# Fitting a minibinder to a Bifidobacterium SLH domain-containing protein

This site on an SLH domain-containing protein from Bifidobacterium posed a mixed chemical problem. Much of it was made of loops, where nonpolar side chains lay among charged groups and exposed backbone. A binder had to cover the greasy parts without stripping water from polar groups and leaving them unpaired.

Target sequence: MTSVYRQDMAAFLRRLAVKADVADAASWKPSVSDWNRFKDVDRDTPHAEDILWLAHAGISEGWKEKDGKSTFRGMSPVVRQDMAAFLKRLADKAGKSGGVTAKSFKDVTSKTPHASEIGWLAGAGISTGYADGTFRGMVPVYRQDMAAFLHRLDGRLS

Starting minibinder, 87 residues: MTEEEKREFYDAFILYLRYKNEKDIESLKKLFEEHKELFEGSGLYPALVKQVDLAVADPLNPARWDAVYDVLFEFNKENASFYKFPI

A model of the two together, with the target as the first chain:
């Protein structure tokens, strides 16, 4: 099974955002200052404009490094807890995140990163977790699982 | 763990997932060497060393790397506490 990298996730989220008419996803182009947003993103970076759009839209912030500059880390795998945050942020940007009763998991507490977004994701029917009642937030998102999550999110955004 | 150590652990765990996905065995070996001080204070360290050695010896066997993942997962539960990045 192949993990989804963050640069690929950016492309997937941008495509869905375009399909759902979210914000300026269809028309937005990076300015000169946008190309300075991340020290590890340039015009040769796969899906560079989609990455920059995610930052522009407030869906991804990246990491602030010790030198004070930010990185996107496009070749890092996406883990399930971070995926939950990205999908919820896209739904929020679309104005389509309401009316959901959050669900819990045995391995998710208030200290779990993105716990509220995880609960939302389950309540919205986008990810039901594992049969044993766990979410497993540090498991990488595999490409076939990402496709299913995006399909379900698309149904909510459409 | 300190907040800086939790950050280091998260970064190491993500790199492990990347190198496992890419089947980059040399980087996997270096990863655990470079972060030795982070792990060696844990009661899970002997298990981590064992499973990494087994995976290096049989690197195309997915079950070997799954065993390494399982130790890292338990390490995360016991030691690192969750660290929230802005992502």
């Amino acid at each position: 099974m192949t993990s989804v990298y963050r640069q690929d996730m950016a492309a997937f989220l941008r495509r869905l955002a375009v399909k759902a008419d979210v914000a300026d996803a269809a028309s937005w182009k990076p300015s000169v200052s946008d190309w300075n947003r991340f020290k590890d993103v340039d015009r040769d970076t796969p899906h560079a404009e989609d990455i920059l759009w995610l930052a522009h839209a407030g869906i991804s912030e990246g990491w602030k490094e010790k030198d004070g500059k930010s990185t996107f880390r496009g070749m890092s795998p996406v883990v399930r807890q971070d995926m939950a945050a990205f999908l919820k942020r896209l739904a929020d940007k679309a104005g389509k995140s309401g009316g959901v009763t959050a669900k819990s998991f045995k391995d998710v507490t208030s200290k779990t990163p993105h716990a509220s977004e995880i609960g939302w994701l389950a309540g919205a029917g986008i990810s039901t977790g594992y049969a044993d009642g766990t979410f497993r937030g540090m498991v990488p998102v595999y490409r076939q699982d990402m496709a299913a999550f995006l399909h379900r999110l698309d149904g909510r955004l459409s | 763990m300190t907040e800086e150590e939790k950050r280091e652990f998260y970064d190491a765990f993500i790199l492990y997932l990347r190198y496992k996905n890419e089947k980059d065995i040399e980087s996997l070996k270096k990863l655990f060497e470079e972060h030795k001080e982070l792990f060696e204070g844990s009661g899970l360290y002997p298990a981590l060393v064992k499973q990494v050695d087994l995976a290096v010896a049989d690197p195309l066997n997915p079950a070997r790397w799954d065993a390494v993942y399982d130790v890292l997962f338990e390490f995360n539960k016991e030691n690192a506490s969750f660290y929230k990045f802005p992502i």

Every structure and binding outcome here was computed, and none was measured. Each variant carried one swap in the binder and was compared with the current lead, initially the starting design.

## 1. Pro86→Lys

Pro86, in the binder's C-terminal loop, rested against target Glu61. With lysine introduced there, predicted binding held steady, so the starting design remained the lead.

Lys86 kept the Glu61 contact, and its backbone hydrogen-bonded to target Arg89. In this setting, the proline ring appeared dispensable.

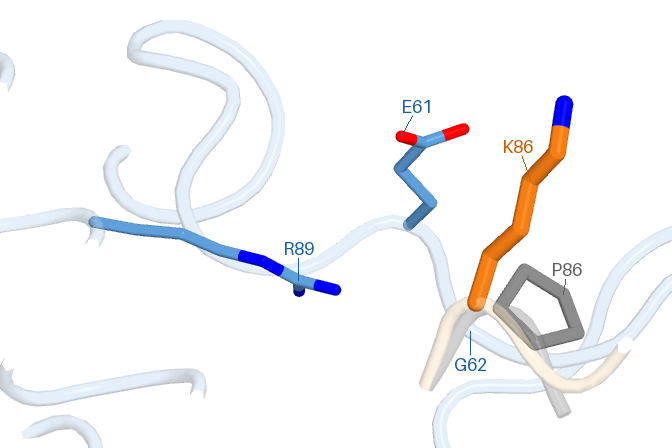
Pro86→Lys beside target Glu61, Gly62 and Arg89, with the old side chain in gray, the new one in orange and target residues in blue. Dashes in these pictures mark polar contacts in a single prediction; only those that persist from model to model count as bonds in the text.

## 2. Asp11→Ala

Asp11, on binder helix 1, formed a salt bridge with target Arg73. The swap to alanine was worth a look, because it severely impaired predicted binding. It was dropped.

The modelled binder had no reliable placement, so its contacts could not be read. Alanine cannot pair with arginine, and the likely explanation was that the salt bridge had helped anchor the helix.

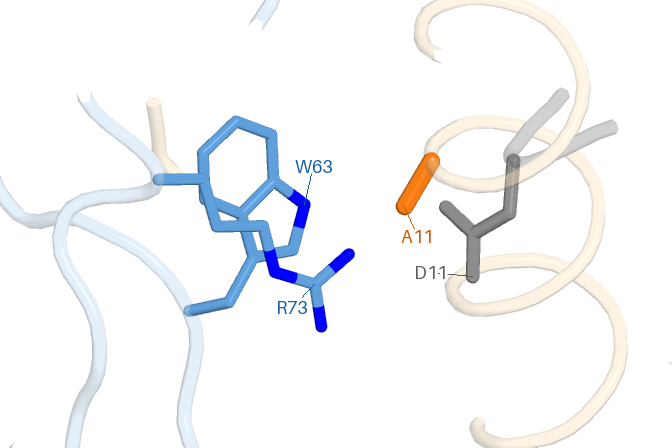
Asp11→Ala with target Trp63 and Arg73.

## 3. Phe13→Tyr

Phe13, also on helix 1, lay against target Met138. The tyrosine variant was predicted to perform far better than the current lead, and it took over.

The ring stayed on Met138 and gained a hydrogen bond to that residue's backbone. Binder Phe9 and Asn76 also reached Met138, while binder Tyr10 left it and binder Ile14 left target Val79. The added hydroxyl probably paid off by satisfying a polar backbone group without sacrificing the ring's packing.

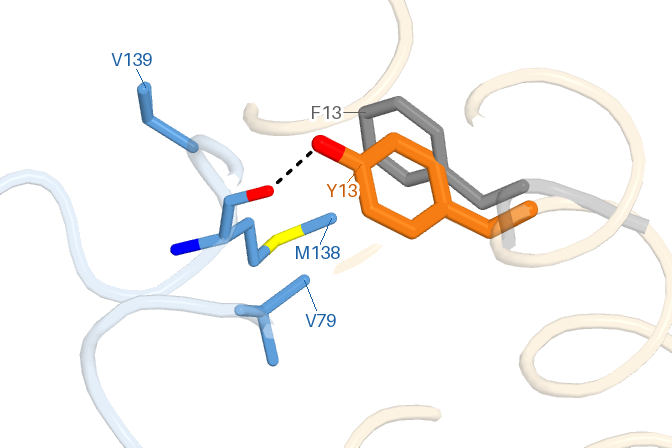
Phe13→Tyr with target Val79, Met138 and Val139.

## 4. Phe85→Ala

Phe85, in the binder's terminal loop, leaned on target Trp63. Here is what alanine did to this binder: it raised predicted affinity, and it was carried forward with Tyr13.

Ala85 still touched Trp63. Binder Pro86 moved from target Glu61 onto Gly62 and Trp63, and binder Ile87 reached target Arg89. Farther away, binder Asn21 lost a hydrogen bond to the backbone of target Ser3, and binder Tyr69 left target Met138. Removing the bulky ring may have let the tail settle more comfortably.

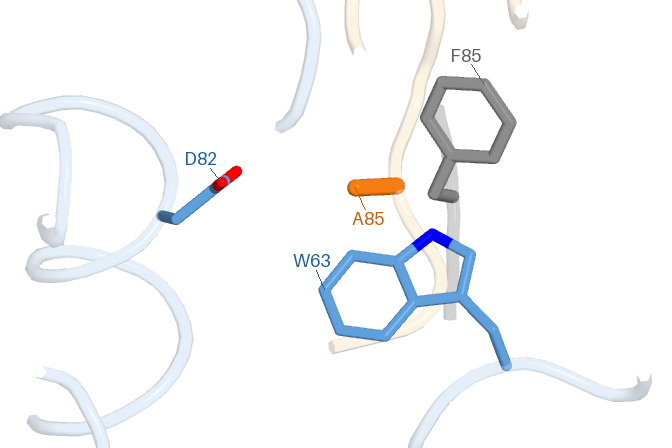
Phe85→Ala with target Trp63 and Asp82.

## 5. Phe82→Asp

In the current lead, the binder's loop residue Phe82 sat against target Pro113. With aspartate there, computed binding was greatly enhanced, and this swap joined the lead.

Binder Asp82 only grazed target Lys111 and Pro113. Binder Tyr10 and Ala85 came away from target Trp63, and binder Ile87 from target Arg89, so the contacts did not explain the gain. A small, charged side chain may simply have suited a water-exposed edge near a lysine.

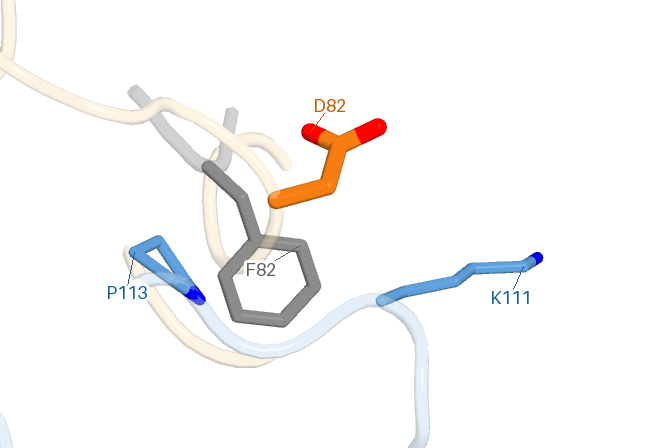
Phe82→Asp with target Lys111 and Pro113.

## 6. Phe73→Leu

Phe73, on binder helix 4, covered target Met138 and Val139. Introducing leucine left predicted binding about level, and the lead kept phenylalanine.

Leu73 held on to Met138 but not Val139, while binder Asp82 settled against target Lys111. A smaller hydrophobic side chain seemed sufficient here.

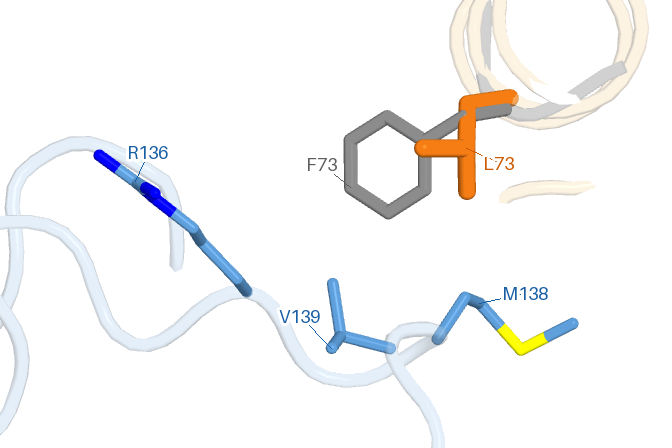
Phe73→Leu with target Arg136, Met138 and Val139.

## 7. Asp82→Trp

Binder Asp82 made only glancing contact with target Lys111 and Pro113. Tryptophan deserved a look, because it impaired modelled binding. Aspartate stayed.

Trp82 lay against target Pro113 and Met138. Binder Tyr10, Asn21 and Tyr69 gained contacts, but binder Phe73 and Asn76 lost theirs with Met138, and Phe73 also left target Val139. The indole may have competed with helix 4 for that patch. Since phenylalanine also trailed aspartate, large aromatics seemed ill suited to this position.

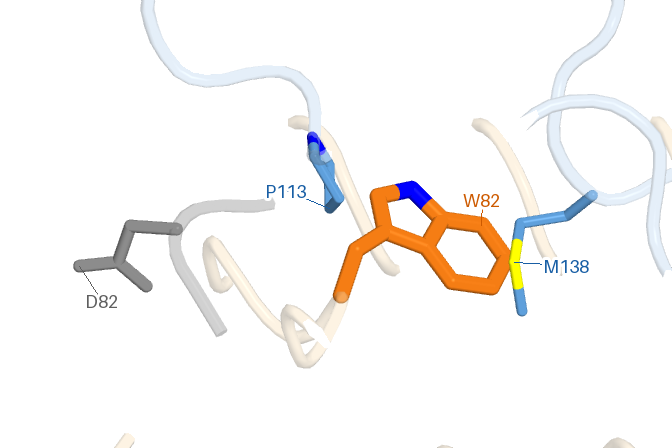
Asp82→Trp with target Pro113 and Met138, the old binder overlaid on the new pose.

## 8. Tyr10→Ser

Tyr10, on binder helix 1, hydrogen-bonded to the target's Asp82 and touched its Met138. The serine variant performed worse than the current lead in the prediction and was set aside.

Ser10 found no consistent partner, although binder Arg7 gained a hydrogen bond to the backbone of target Lys64. Serine retained a hydroxyl, but presumably lacked both the reach to deliver it and the ring's packing surface.

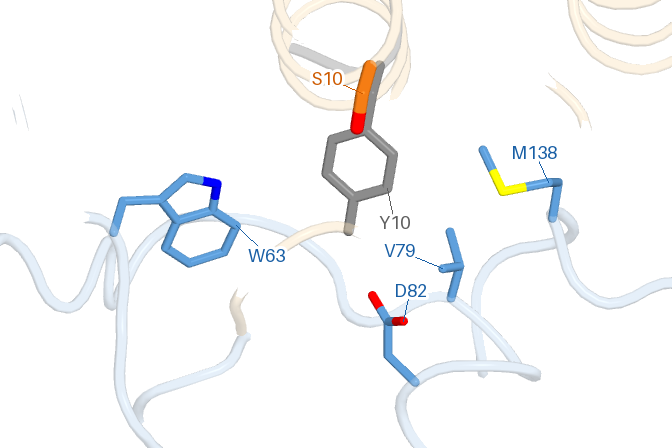
Tyr10→Ser with target Trp63, Val79, Asp82 and Met138.

## 9. Ile14→Arg

Ile14, a turn farther along helix 1, rested on target Ser76. Here is what arginine did: it lowered predicted affinity sharply, and the lead was unchanged.

Arg14 formed a salt bridge with target Asp82, yet contacts shifted elsewhere. Binder Phe9 and Tyr69 gained packing around target Met138, while binder Tyr10, Phe73 and Lys84 lost contact with target Met138, Val139 and His114, respectively. Accommodating a long, charged side chain probably cost more than the ion pair returned.

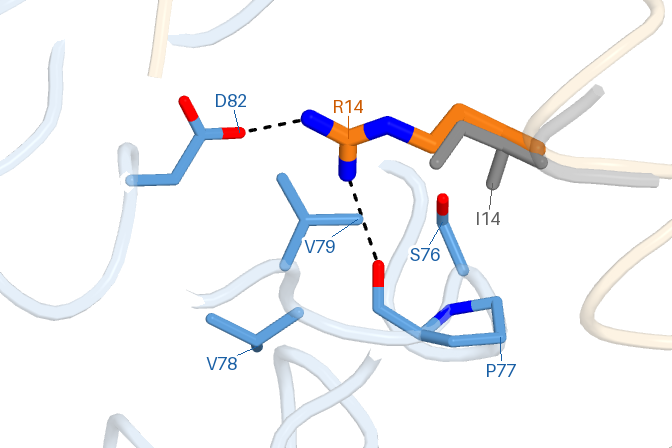
Ile14→Arg with target Ser76, Pro77, Val79 and Asp82.

## 10. Lys84→Val

Lys84, in the binder's terminal loop, lay along target Pro113 and His114. In the valine mutant, predicted binding was preserved, and the lead kept lysine.

Val84 touched only Pro113, suggesting that neither the positive charge nor the His114 contact contributed much.

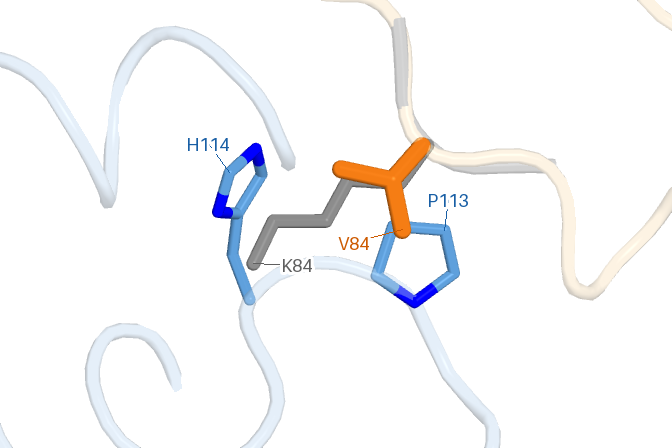
Lys84→Val with target Pro113 and His114.

## 11. Glu22→Trp

Glu22, on binder helix 1, hydrogen-bonded to target Tyr5. When tryptophan was introduced, computed binding stayed steady, and the swap was not kept.

Trp22 also hydrogen-bonded to Tyr5. Binder Arg7 and Asn21 gained hydrogen bonds, and binder Ile87 traded target Trp63 for Arg89, to no net benefit. Very different side chains could apparently serve as the tyrosine's partner.

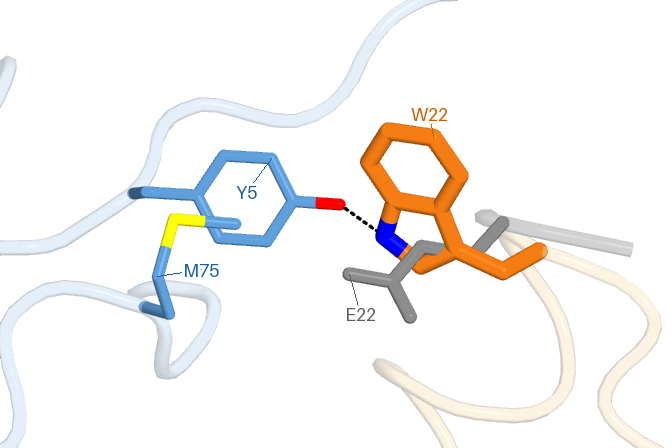
Glu22→Trp with target Tyr5 and Met75.

## 12. Pro86→Val

In the current lead, binder Pro86 nestled against target Gly62 and Trp63. Valine merited attention, because it weakened predicted binding. Proline was retained.

Val86 touched target Glu61 instead, and new contacts from binder Arg7 and Tyr10 did not compensate. Lysine had been tolerated here, but in the starting design, where proline itself sat on Glu61. The cost may have come from losing the newer fit against Trp63, or from valine's branching close to the backbone.

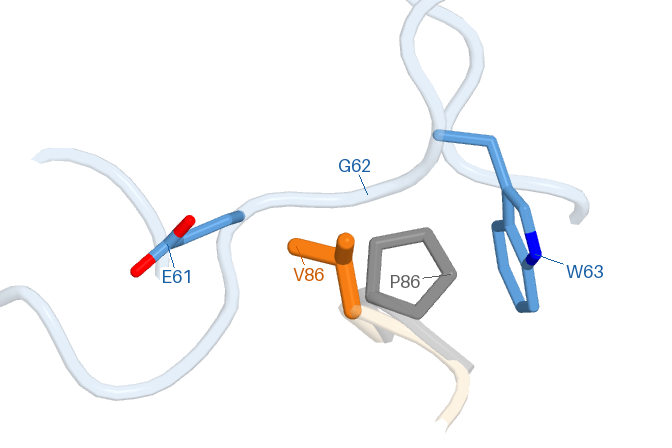
Pro86→Val with target Glu61, Gly62 and Trp63.

## 13. Lys84→Leu

Binder Lys84 still spanned target Pro113 and His114. The leucine variant was predicted to perform on par with the current lead, which stayed in place.

Leu84 kept both contacts, while binder Ile87 exchanged target Trp63 for Arg89. As with valine, extra hydrophobicity at this position seemed to buy nothing.

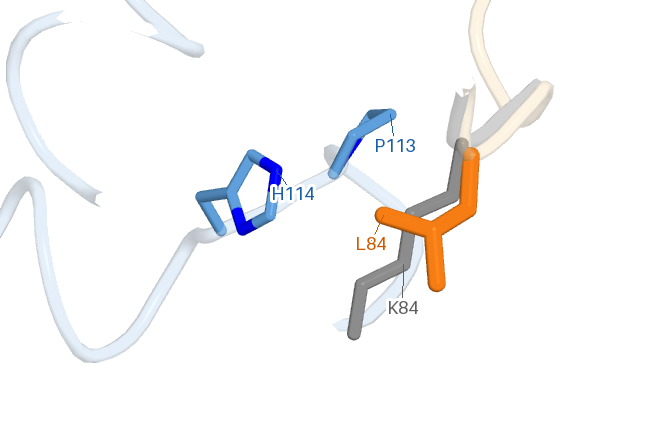
Lys84→Leu with target Pro113 and His114.

## 14. Ile87→Arg

Ile87, the binder's C-terminal residue, tucked against target Trp63, Asp82 and Phe86, while its backbone hydrogen-bonded to target Arg6, Ser60 and Gly62. What arginine did here was lower predicted affinity drastically, so isoleucine stayed.

Arg87 made backbone hydrogen bonds to target Ser60, Glu61 and Gly62, but lost the Arg6 bond and the original packing. Its side chain lay against target Arg89. Lost hydrophobic contact and repulsion between the positive charges probably both contributed.

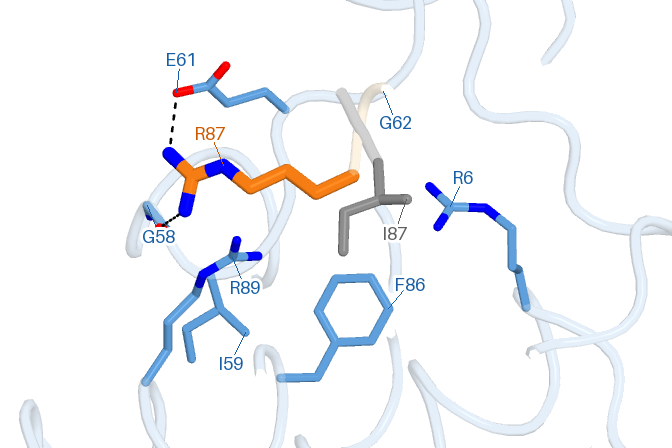
Ile87→Arg with target Arg6, Glu61, Gly62, Phe86 and Arg89.

## 15. Ile14→Ser

Binder Ile14 still sat against target Ser76. In the serine mutant, modelled binding was preserved, and the lead did not change.

Ser14 merely brushed target Ser76 and Pro77. Binder Tyr10 gained contact with target Trp63, and binder Asn21 traded a hydrogen bond to target Tyr5 for one to Ser3. Isoleucine's packing thus looked dispensable, which suggested that arginine's penalty had come from its size or charge.

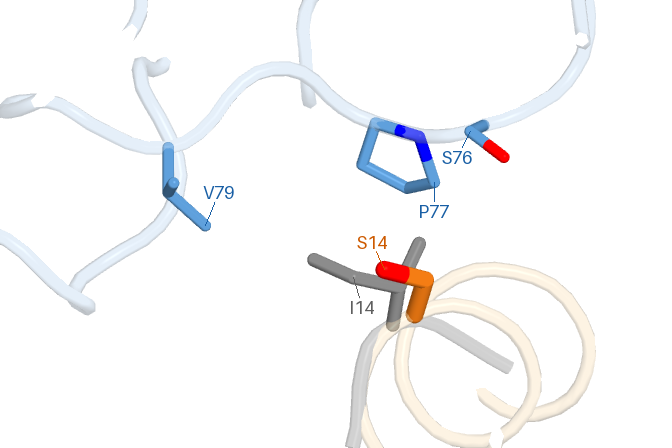
Ile14→Ser with target Ser76, Pro77 and Val79.

## The best design and what the target wants

The best design combined Phe13→Tyr, Phe85→Ala and Phe82→Asp. It ranked far above the start in predicted binding, and its interface was modelled with confidence.

Final sequence: MTEEEKREFYDAYILYLRYKNEKDIESLKKLFEEHKELFEGSGLYPALVKQVDLAVADPLNPARWDAVYDVLFEFNKENASDYKAPI

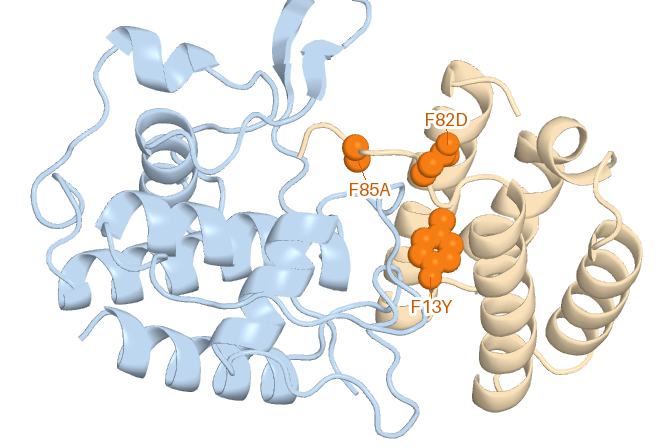
The whole final complex, with the target in pale blue, the binder in pale orange and the side chains that differ from the start as orange spheres.

On binder helix 1, the predictions favored aspartate at 11 to pair with target Arg73, and tyrosines at 10 and 13 to combine hydrogen bonding with packing on target Met138. Binder Leu17 and Arg18 covered target Pro77, though neither was varied. In the tail, the predictions favored hydrophobic isoleucine at 87 against target Trp63 and Phe86, small alanine at 85, proline over valine at 86, and aspartate over aromatics at 82.

Binder positions 22, 73 and 84 tolerated the swaps tried, and 14 accepted serine. The predictions argued against arginine at 14 or 87, against shortening 10 or 11, and against bulky rings at 82 or 85, even where such side chains made contacts of their own.